The surface covered by this antibody lay on a DNA-binding NtrC family response regulator from Rhizobiaceae. A strand with an accessible backbone edge ran through the site. On one side were hydrophobic loop residues and a short acidic helix, and on the other was a helix offering alanines, methionines and a glutamate.

The target's sequence was: MYKRTVLIVEDDLLIRMVLADTLADEGYNVIEAGTVLEAVAVLGRRKIDAVITDVDMPGGLSGLDLARMISSSDMKVPVIITSGGSIVAPEELPSDAVFMPKPYGMNAISAMVGEMTAAETRKMAS

The starting antibody Fv was: VH: EVQLVQSGAEVKKPGESLKISCKGSGYTSTLYFIGWVRQMPGKGLEWMGMIILLNSNTRYSPSFQGQVTISADKSITTAYLQWSSLKASDTAMYYCARQSLYRKELRKFPWGQGTLVTVSS VL: DIVMTQTPLSSPVTLGQPASISCRSSQSLESRFGPNSLSWLQQRPGQPPRLLIYKVSDRASGVPDRFSGSGAGTDFTLKISRVEAEDVGVYYCMQRYYESWTFGGGTKVEIK

This is the structural model for those sequences.
């Protein structure tokens, strides 16, 4: 059975570790990045089935910048945008993105990943 | 097609409790907010708060924080608005509306039919 | 906190003539990537609100092209090119942030 790979883009080490452990326990391959540039590097060399990114990131680029870069490419990767501090307008997201406000429970973010990756499977199976 | 059906009109006395409902249909996703909006007689729209069905995460307008409780039962796709002790000033029409967490659904904004709550002695 | 102020409060209009409704926000509604975040709702007498316009100028499904939205930054306008009897009601500008909603005070359109 194919194991789906999720890229987590989060600069808070504790949040990132807990989220990664939760998704791994649910059967995902998990790759972690602490910056948008690290995330772009991962996307360039690995097949990623979903991206979870925080809006507020160090290094001059935000998770919103990452989501737009993914959307403007020919990659068909669903993106979950999370935010705890920034007010987010829906218009700031690319049309294929989904928003989840912080604080989120780990079960909630896992269910969202499951729903988004299942929807991608349905489209492919058509 | 997404539909929101609210519970029926209520006539109450000051000090009574009340819980009204907003039941969704026409979708299976829990990735959306249900927002509650008050409209006092002859007045405009006031946002009271909202809840994500998936995890019951809530947001309240500062004006309504501590005044009402918003809750949900995702197993029946239903959101609730409740008061522990109604006041005459709570007399209003109450609407629910749905906003998807999916950006691509921004063009949709379904509303319930409204629940008239009348509080009088 | 964003405050949205609509003018006029009431707009009596002769059937078949244009109507123009203004919404001013206390802060810029421009997103960091350009699009402004502004919607318009219509509430006909005795009915719930319905979405007319989102993203400043995009019409929701089934909305006639006599409705148009424009504006940027802090100043936005809804226009009805030729008012029909079914356009009577109250119109609200609105923001739909993921964390909160904000409504304008409303503008009543009526036939004189």
């Amino acid at each position: 059975m194919y194991k789906r790979t999720v890229l987590i883009v989060e600069d808070d080490l504790l949040i990132r570790m807990v989220l990664a452990d939760t998704l791994a326990d649910e059967g995902y391959n998990v790759i972690e990045a602490g910056t948008v540039l690290e995330a772009v590097a991962v996307l360039g060399r690995r097949k990623i089935d979903a991206v979870i990114t925080d809006v507020d990131m160090p290094g001059g680029l935000s998770g919103l910048d990452l989501a737009r870069m993914i959307s403007s490419s020919d990659m068909k990767v669903p993106v979950i945008i999370t935010s705890g501090g920034s007010i987010v307008a829906p218009e700031e997201l690319p049309s294929d993105a989904v928003f989840m406000p912080k604080p989120y429970g780990m079960n909630a973010i896992s269910a969202m990943v499951g729903e988004m990756t299942a929807a991608e499977t349905r489209k492919m199976a058509s | 097609e997404v539909q929101l059906v609210q519970s029926g009109a209520e006539v109450k006395k000051p000090g009574e409790s009340l819980k009204i409902s907003c039941k969704g249909s026409g979708y299976t996703s829990t990735l959306y907010f249900i927002g509650w909006v008050r409209q006092m007689p002859g007045k405009g729209l006031e946002w009271m708060g909202m809840i994500i069905l998936l995890n019951s995460n809530t947001r309240y307008s500062p004006s309504f924080q501590g005044q009402v409780t918003i809750s949900a039962d995702k197993s029946i796709t239903t959101a609730y608005l409740q008061w522990s002790s109604l006041k005459a000033s709570d007399t209003a029409m109450y609407y629910c509306a749905r906003q998807s967490l999916y950006r691509k659904e921004l063009r949709k904004f379904p509303w319930g039919q409204g629940t008239l709550v009348t509080v009088s002695s | 906190d964003i405050v949205m102020t609509q003018t006029p409060l009431s707009s009596p209009v002769t059937l078949g003539q244009p109507a123009s409704i203004s919404c001013r926000s206390s802060q810029s509604l421009e997103s960091r990537f350009g699009p402004n975040s502004l919607s318009w709702l219509q509430q006909r007498p005795g009915q719930p609100p319905r979405l007319l316009i989102y993203k400043v100028s995009d019409r929701a499904s089934g909305v006639p092209d006599r409705f148009s939205g424009s504006g940027a930054g802090t100043d936005f306008t809804l226009k009805i090119s030729r008012v029909e009897a079914e356009d009577v009601g109250v119109y609200y500008c609105m923001q739909r942030y993921y964390e909160s909603w904000t409504f304008g005070g409303g503008t009543k359109v009526e036939i004189k």

Every structure and effect described here came from a model's assessment of the interface, so all were computed rather than measured. Residues are numbered sequentially along each chain, with no antibody numbering scheme. Each design was made from the best one so far, called the baseline.

Light-chain R32E was predicted to disfavor binding. The arginine had rested against the target's E92, and the variant could not be placed on the target with confidence. A negative charge beside that glutamate would plausibly turn attraction into repulsion. The starting design remained the baseline.

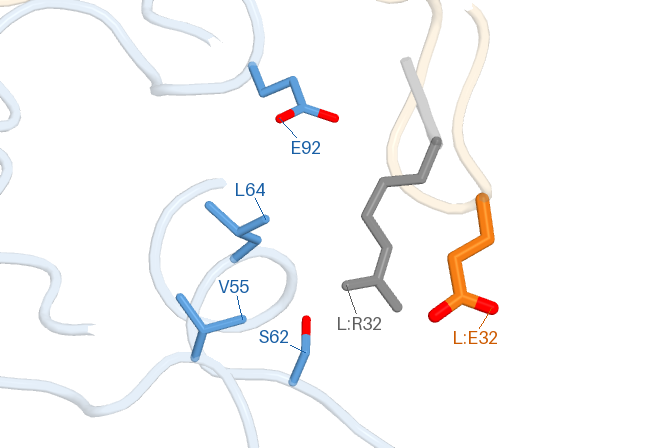
Light-chain R32E is shown with the old side chain in gray, the new one in orange, and target residues including L64 and E92 in blue. These views use one predicted model apiece and draw its polar contacts as dashes; only those that persist from model to model count as bonds in the text.

The heavy-chain R59Q variant's predicted affinity was lower than the baseline's, and it was set aside. R59 had hydrogen-bonded to the backbone of the target's K102. Glutamine can also donate a hydrogen bond, but it is shorter and uncharged, and no reliable structure emerged to show whether it reached.

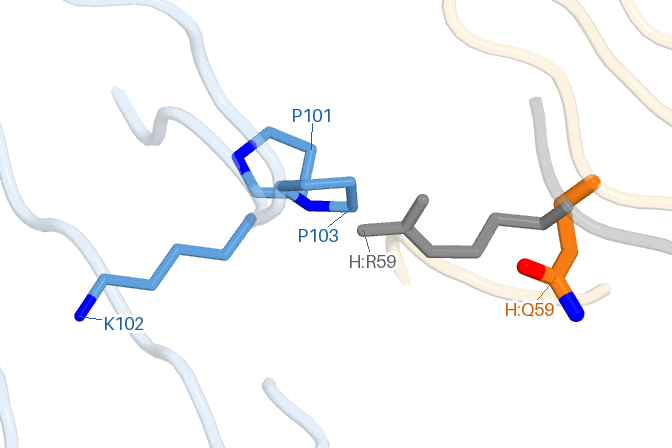
Heavy-chain R59Q is shown beside target residues P101, K102 and P103.

The light-chain E99D variant probably bound worse, according to the model, and was dropped. The glutamate had touched the target's F99 and hydrogen-bonded to the backbone of its V88. Aspartate keeps the charge but is one carbon shorter, so lost reach was a reasonable guess, though the variant's binding position was uncertain.

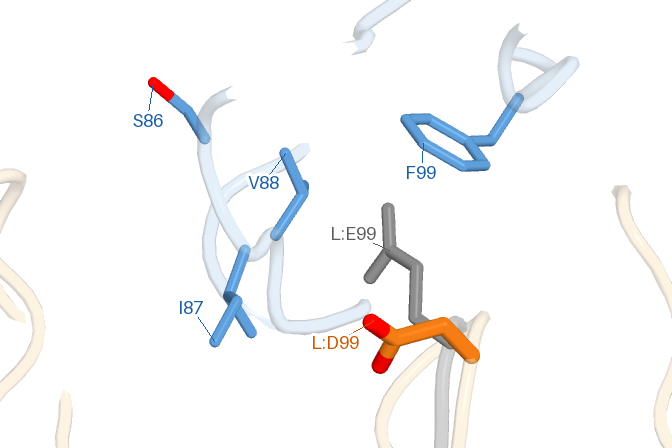
Light-chain E99D is shown near target residues I87, V88 and F99.

Per the model, heavy-chain R59V probably impaired recognition of the target, so the baseline stood. Valine's side chain cannot make arginine's hydrogen bond to the target's K102 backbone. Again there was no dependable complex to inspect, but both replacements suggested that length or positive charge mattered here in the starting design.

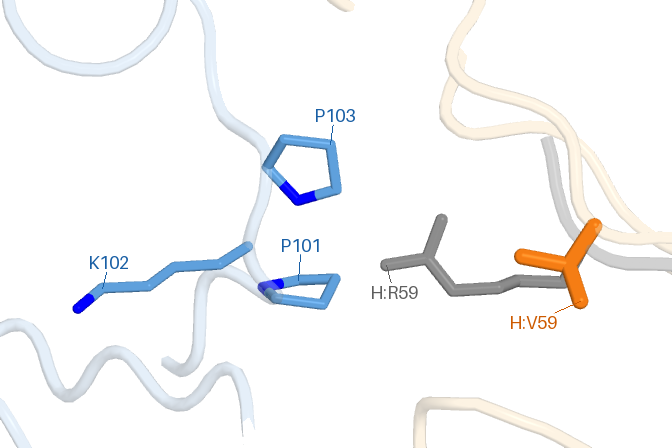
Heavy-chain R59V is shown with the target's P101, K102 and P103.

Heavy-chain R103Y, in CDR-H3, was expected to disfavor binding and was not kept. The arginine had lain along the target's P90, L93, P94 and S95, hydrogen-bonding to the backbones of P90 and L93 while its own backbone paired with the target's A97. The model could not settle the variant's placement. A rigid ring with one hydroxyl seemed a poor substitute for a flexible side chain that can donate several hydrogen bonds.

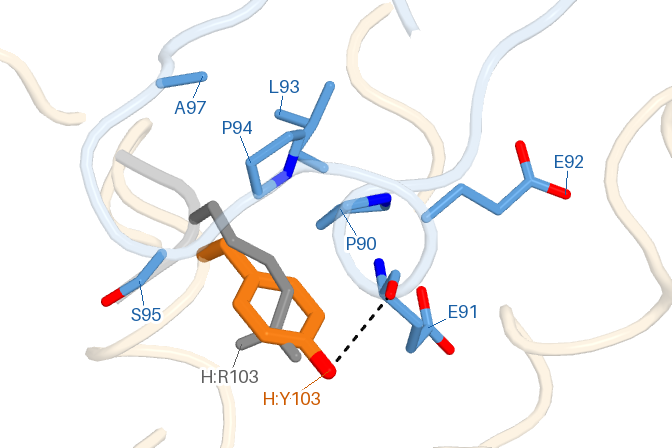
Heavy-chain R103Y is shown against target residues P90, L93, P94, S95 and A97.

With light-chain F33Y/E99F, modelled affinity fell below the baseline's, and neither change was retained. F33 had nestled against the target's L64, D65, R68 and E92, while E99 had met its V88 and F99. One change added a hydroxyl to a packed ring, and the other removed a hydrogen-bonding group. Without a trustworthy structure or either change alone, the loss could not be apportioned.

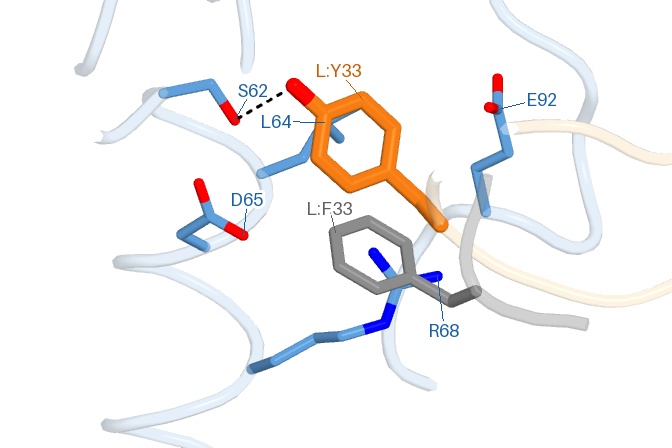
Light-chain F33Y is shown among target residues L64, D65, R68 and E92.

The light-chain Y98V variant was predicted to bind worse and was discarded. The tyrosine had covered a hydrophobic patch formed by the target's V88, P90, L93 and F99, and had paired backbones with that V88. The new contacts were uncertain, but valine was probably too small to span the patch.

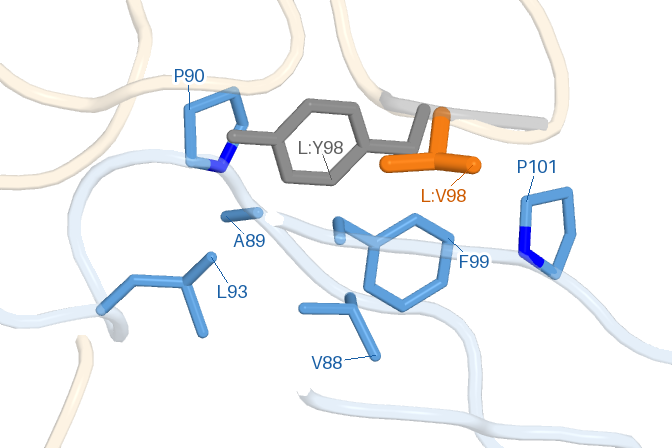
Light-chain Y98V is laid onto the earlier design's pose, near target residues V88, P90, L93 and F99.

In the model, heavy-chain Y102F/light-chain F33R probably impaired recognition, leaving the baseline unchanged. Heavy-chain Y102 had touched the target's V98 and hydrogen-bonded to its E115, a bond that phenylalanine's side chain cannot make. The light-chain change put a positive charge where a ring had lain by the target's L64 and R68. Either could have hurt, and the predicted complex was too uncertain to say which.

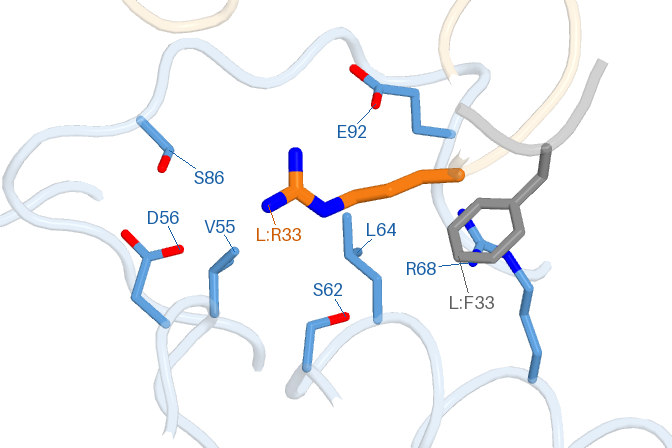
Light-chain F33R is shown near target residues L64, R68 and E92.

Heavy-chain N55D, in CDR-H2, was predicted to favor binding and became the new baseline. Both asparagine and aspartate sat against the target's A108, so the local contact did not explain the gain. Elsewhere, light-chain R32 formed a salt bridge with the target's D56, light-chain F33 traded the target's E92 for its S62, and heavy-chain R59 lost its hydrogen bond.

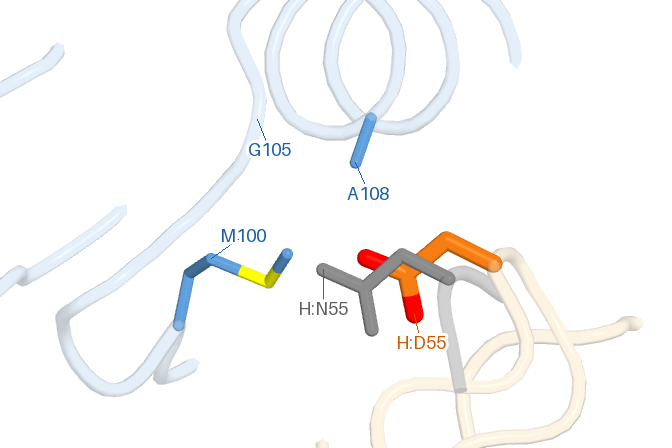
Heavy-chain N55D is shown with target residues M100, G105 and A108.

The light-chain P35A variant's computed affinity was higher than that baseline's, and the change was carried forward. Alanine touched the target's E91 just as proline had, while the recently gained contacts with the target's D56 and S62 disappeared. Removing proline's ring may have let CDR-L1 sit more comfortably, but the contacts themselves gave no reason for the improvement.

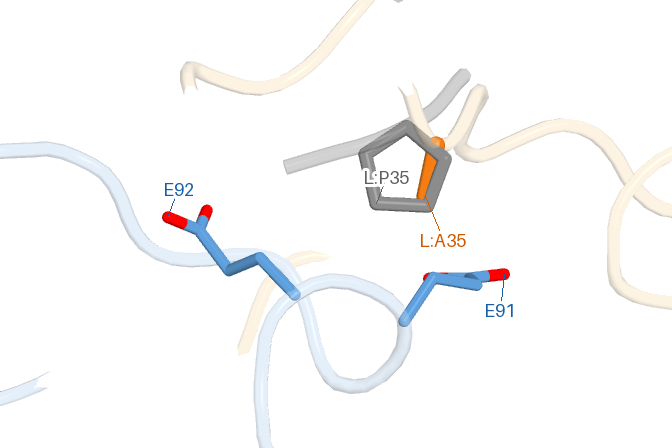
Light-chain P35A is shown beside the target's E91 and E92.

The heavy-chain Y102F/light-chain Y98F variant probably bound about as well as the baseline, by prediction, and was not adopted. Heavy-chain F102 stayed on the target's V98 and also reached its M116. In this baseline the tyrosine had no hydrogen bond to the target's E115 to lose. Light-chain F98 kept both its hydrophobic contacts and its backbone pairing. Set beside the valine result, this suggested that the ring mattered more than the hydroxyl at that light-chain position.

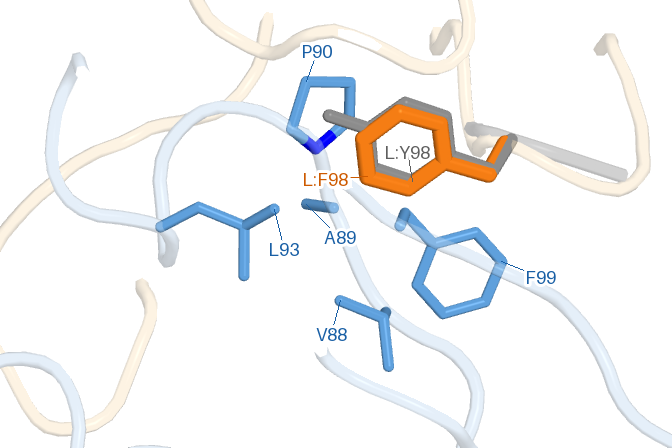
Light-chain Y98F is shown against target residues V88, A89, P90, L93 and F99.

Per the model, light-chain Y97L probably enhanced recognition, and it joined the baseline. Leucine met the same target residues as tyrosine, I87 and A89, while neighboring light-chain Y98 lost touch with that alanine. A smaller aliphatic side chain may have suited this nonpolar spot better, although no new contact accounted for the gain.

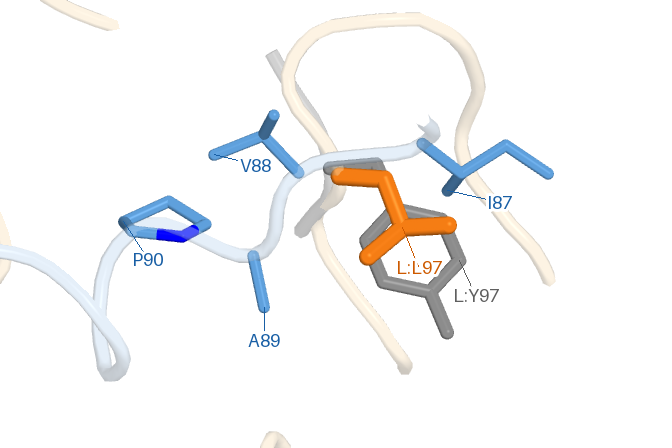
Light-chain Y97L is shown with target residues I87, V88, A89 and P90.

Heavy-chain K104R/light-chain E99G was predicted to disfavor binding strongly and was rejected. The arginine preserved lysine's backbone pairing with the target's S95 and added packing there. The glycine made no consistent contact, whereas the glutamate had leaned on the target's I87 in this baseline. That loss, perhaps with a floppier CDR-L3, made glycine the likelier cause, though this design alone could not separate the two.

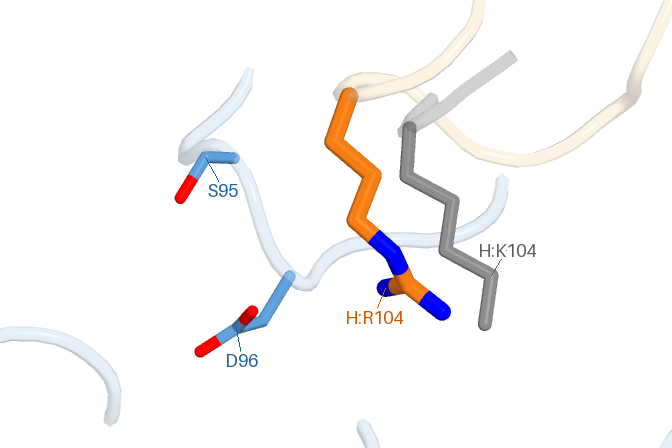
Heavy-chain K104R is shown beside target residues S95 and D96.

With heavy-chain I52L/Y102R, predicted affinity rose, and both changes entered the baseline. Leucine took over isoleucine's contact with the target's P101. Arginine stayed against the target's V98 and replaced tyrosine's hydrogen bond to its E115, present again in the preceding baseline, with a salt bridge. Other heavy-chain residues gained contact with the target's M100 and P101, while light-chain Y98 lost its backbone pairing. The charge pair was an appealing explanation, but neither change was tested alone.

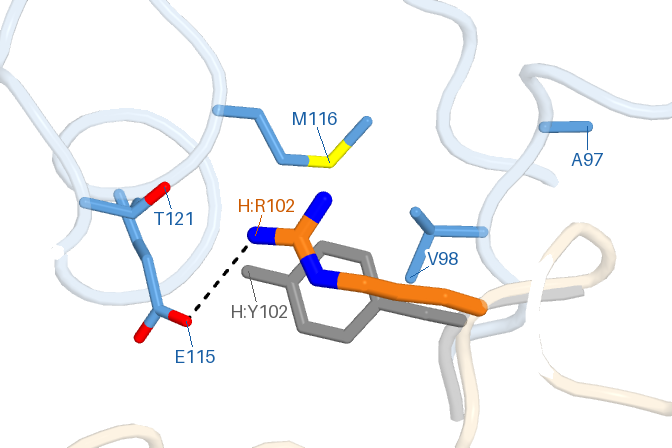
Heavy-chain Y102R is shown near target residues V98, E115 and M116.

The heavy-chain L101F variant was predicted to bind far worse and was dropped. The leucine had fitted against the target's F99 and P101 while its backbone hydrogen-bonded to that of F99. The model found no convincing arrangement for the variant. A bulkier ring may have crowded this central spot and pushed the paired backbones apart.

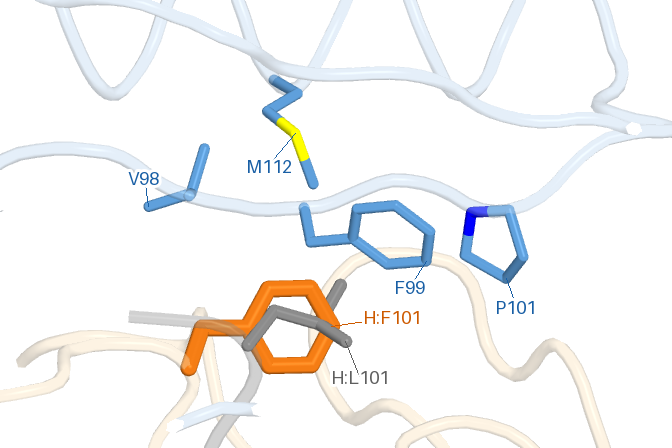
Heavy-chain L101F is shown among target residues V98, F99, P101 and M112.

According to the model, light-chain F33H probably left recognition intact, and the baseline kept its phenylalanine. Histidine held on to the target's L64 and R68, lost its D65 and hydrogen-bonded to its E92. Meanwhile, light-chain S37 lost its bond to the target's E91. A smaller, more polar ring apparently traded contacts about evenly.

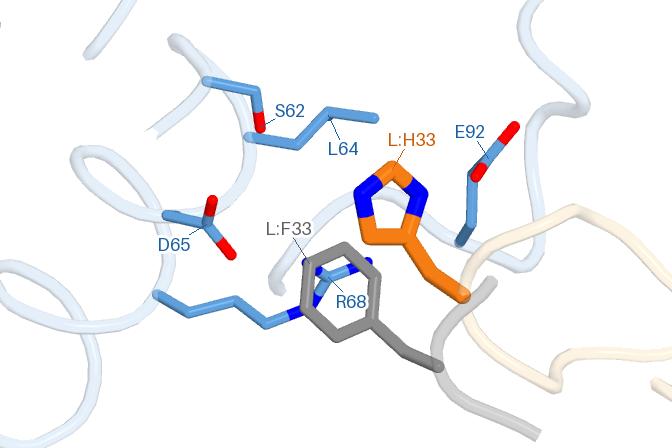
Light-chain F33H is shown with target residues L64, D65, R68 and E92.

Heavy-chain K104R on its own had a neutral influence on predicted binding and was not kept. The backbone pairing with the target's S95 survived, and a new salt bridge to its D96 brought no evident benefit. Although the baseline had since changed, this pointed to light-chain E99G as the main cause of the earlier pair's large loss.

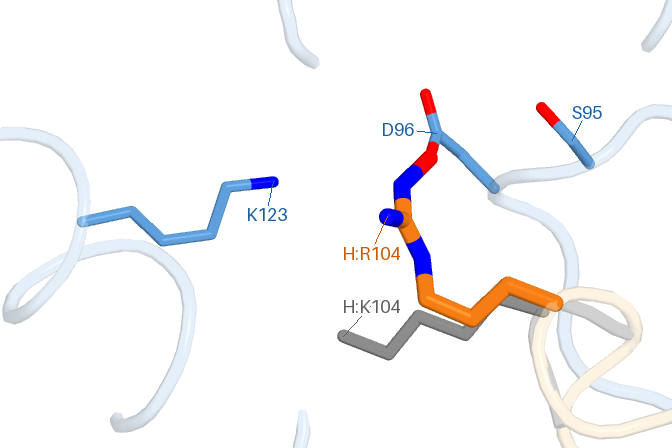
Heavy-chain K104R is shown near target residues S95, D96 and K123.

The best design overall combined heavy-chain I52L/N55D/Y102R with light-chain P35A/Y97L. It was predicted to bind far better than the starting design, with a confidently modelled interface.

Its sequence was: VH: EVQLVQSGAEVKKPGESLKISCKGSGYTSTLYFIGWVRQMPGKGLEWMGMILLLDSNTRYSPSFQGQVTISADKSITTAYLQWSSLKASDTAMYYCARQSLRRKELRKFPWGQGTLVTVSS VL: DIVMTQTPLSSPVTLGQPASISCRSSQSLESRFGANSLSWLQQRPGQPPRLLIYKVSDRASGVPDRFSGSGAGTDFTLKISRVEAEDVGVYYCMQRLYESWTFGGGTKVEIK

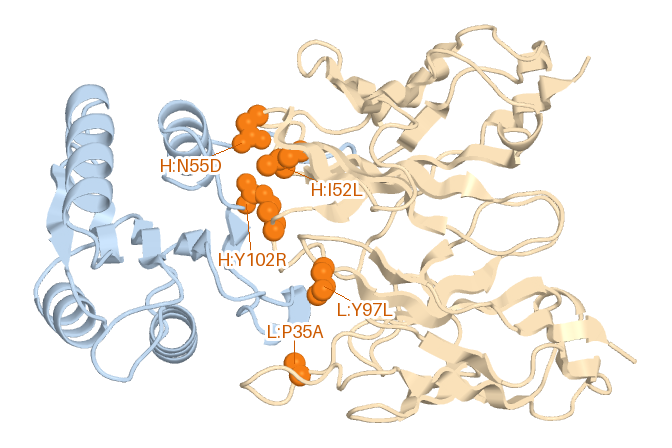
The whole final complex is shown with the target in pale blue, the antibody in pale orange, and side chains that differ from the start as orange spheres.

Taken together, the predictions favored a binder whose CDR-H3 paired backbones with the target, through heavy-chain L101, R103 and K104 against the target's F99, A97 and S95. Along that heavy-chain stretch, they preferred leucine at 101 and arginine at 103, and accepted either lysine or arginine at 104. Heavy-chain R102, facing the target's E115, was favored in combination with heavy-chain L52, and aspartate was preferred to asparagine at heavy-chain 55.

On the light-chain side, the predictions favored an aromatic ring at 98 over the hydrophobic patch, leucine at 97, alanine at 35, phenylalanine or histidine at 33, and arginine at 32 beside the target's E92. They argued against a negative charge at light-chain 32, shorter side chains at light-chain 98 and 99 or heavy-chain 59, and aromatic rings at heavy-chain 101 or 103.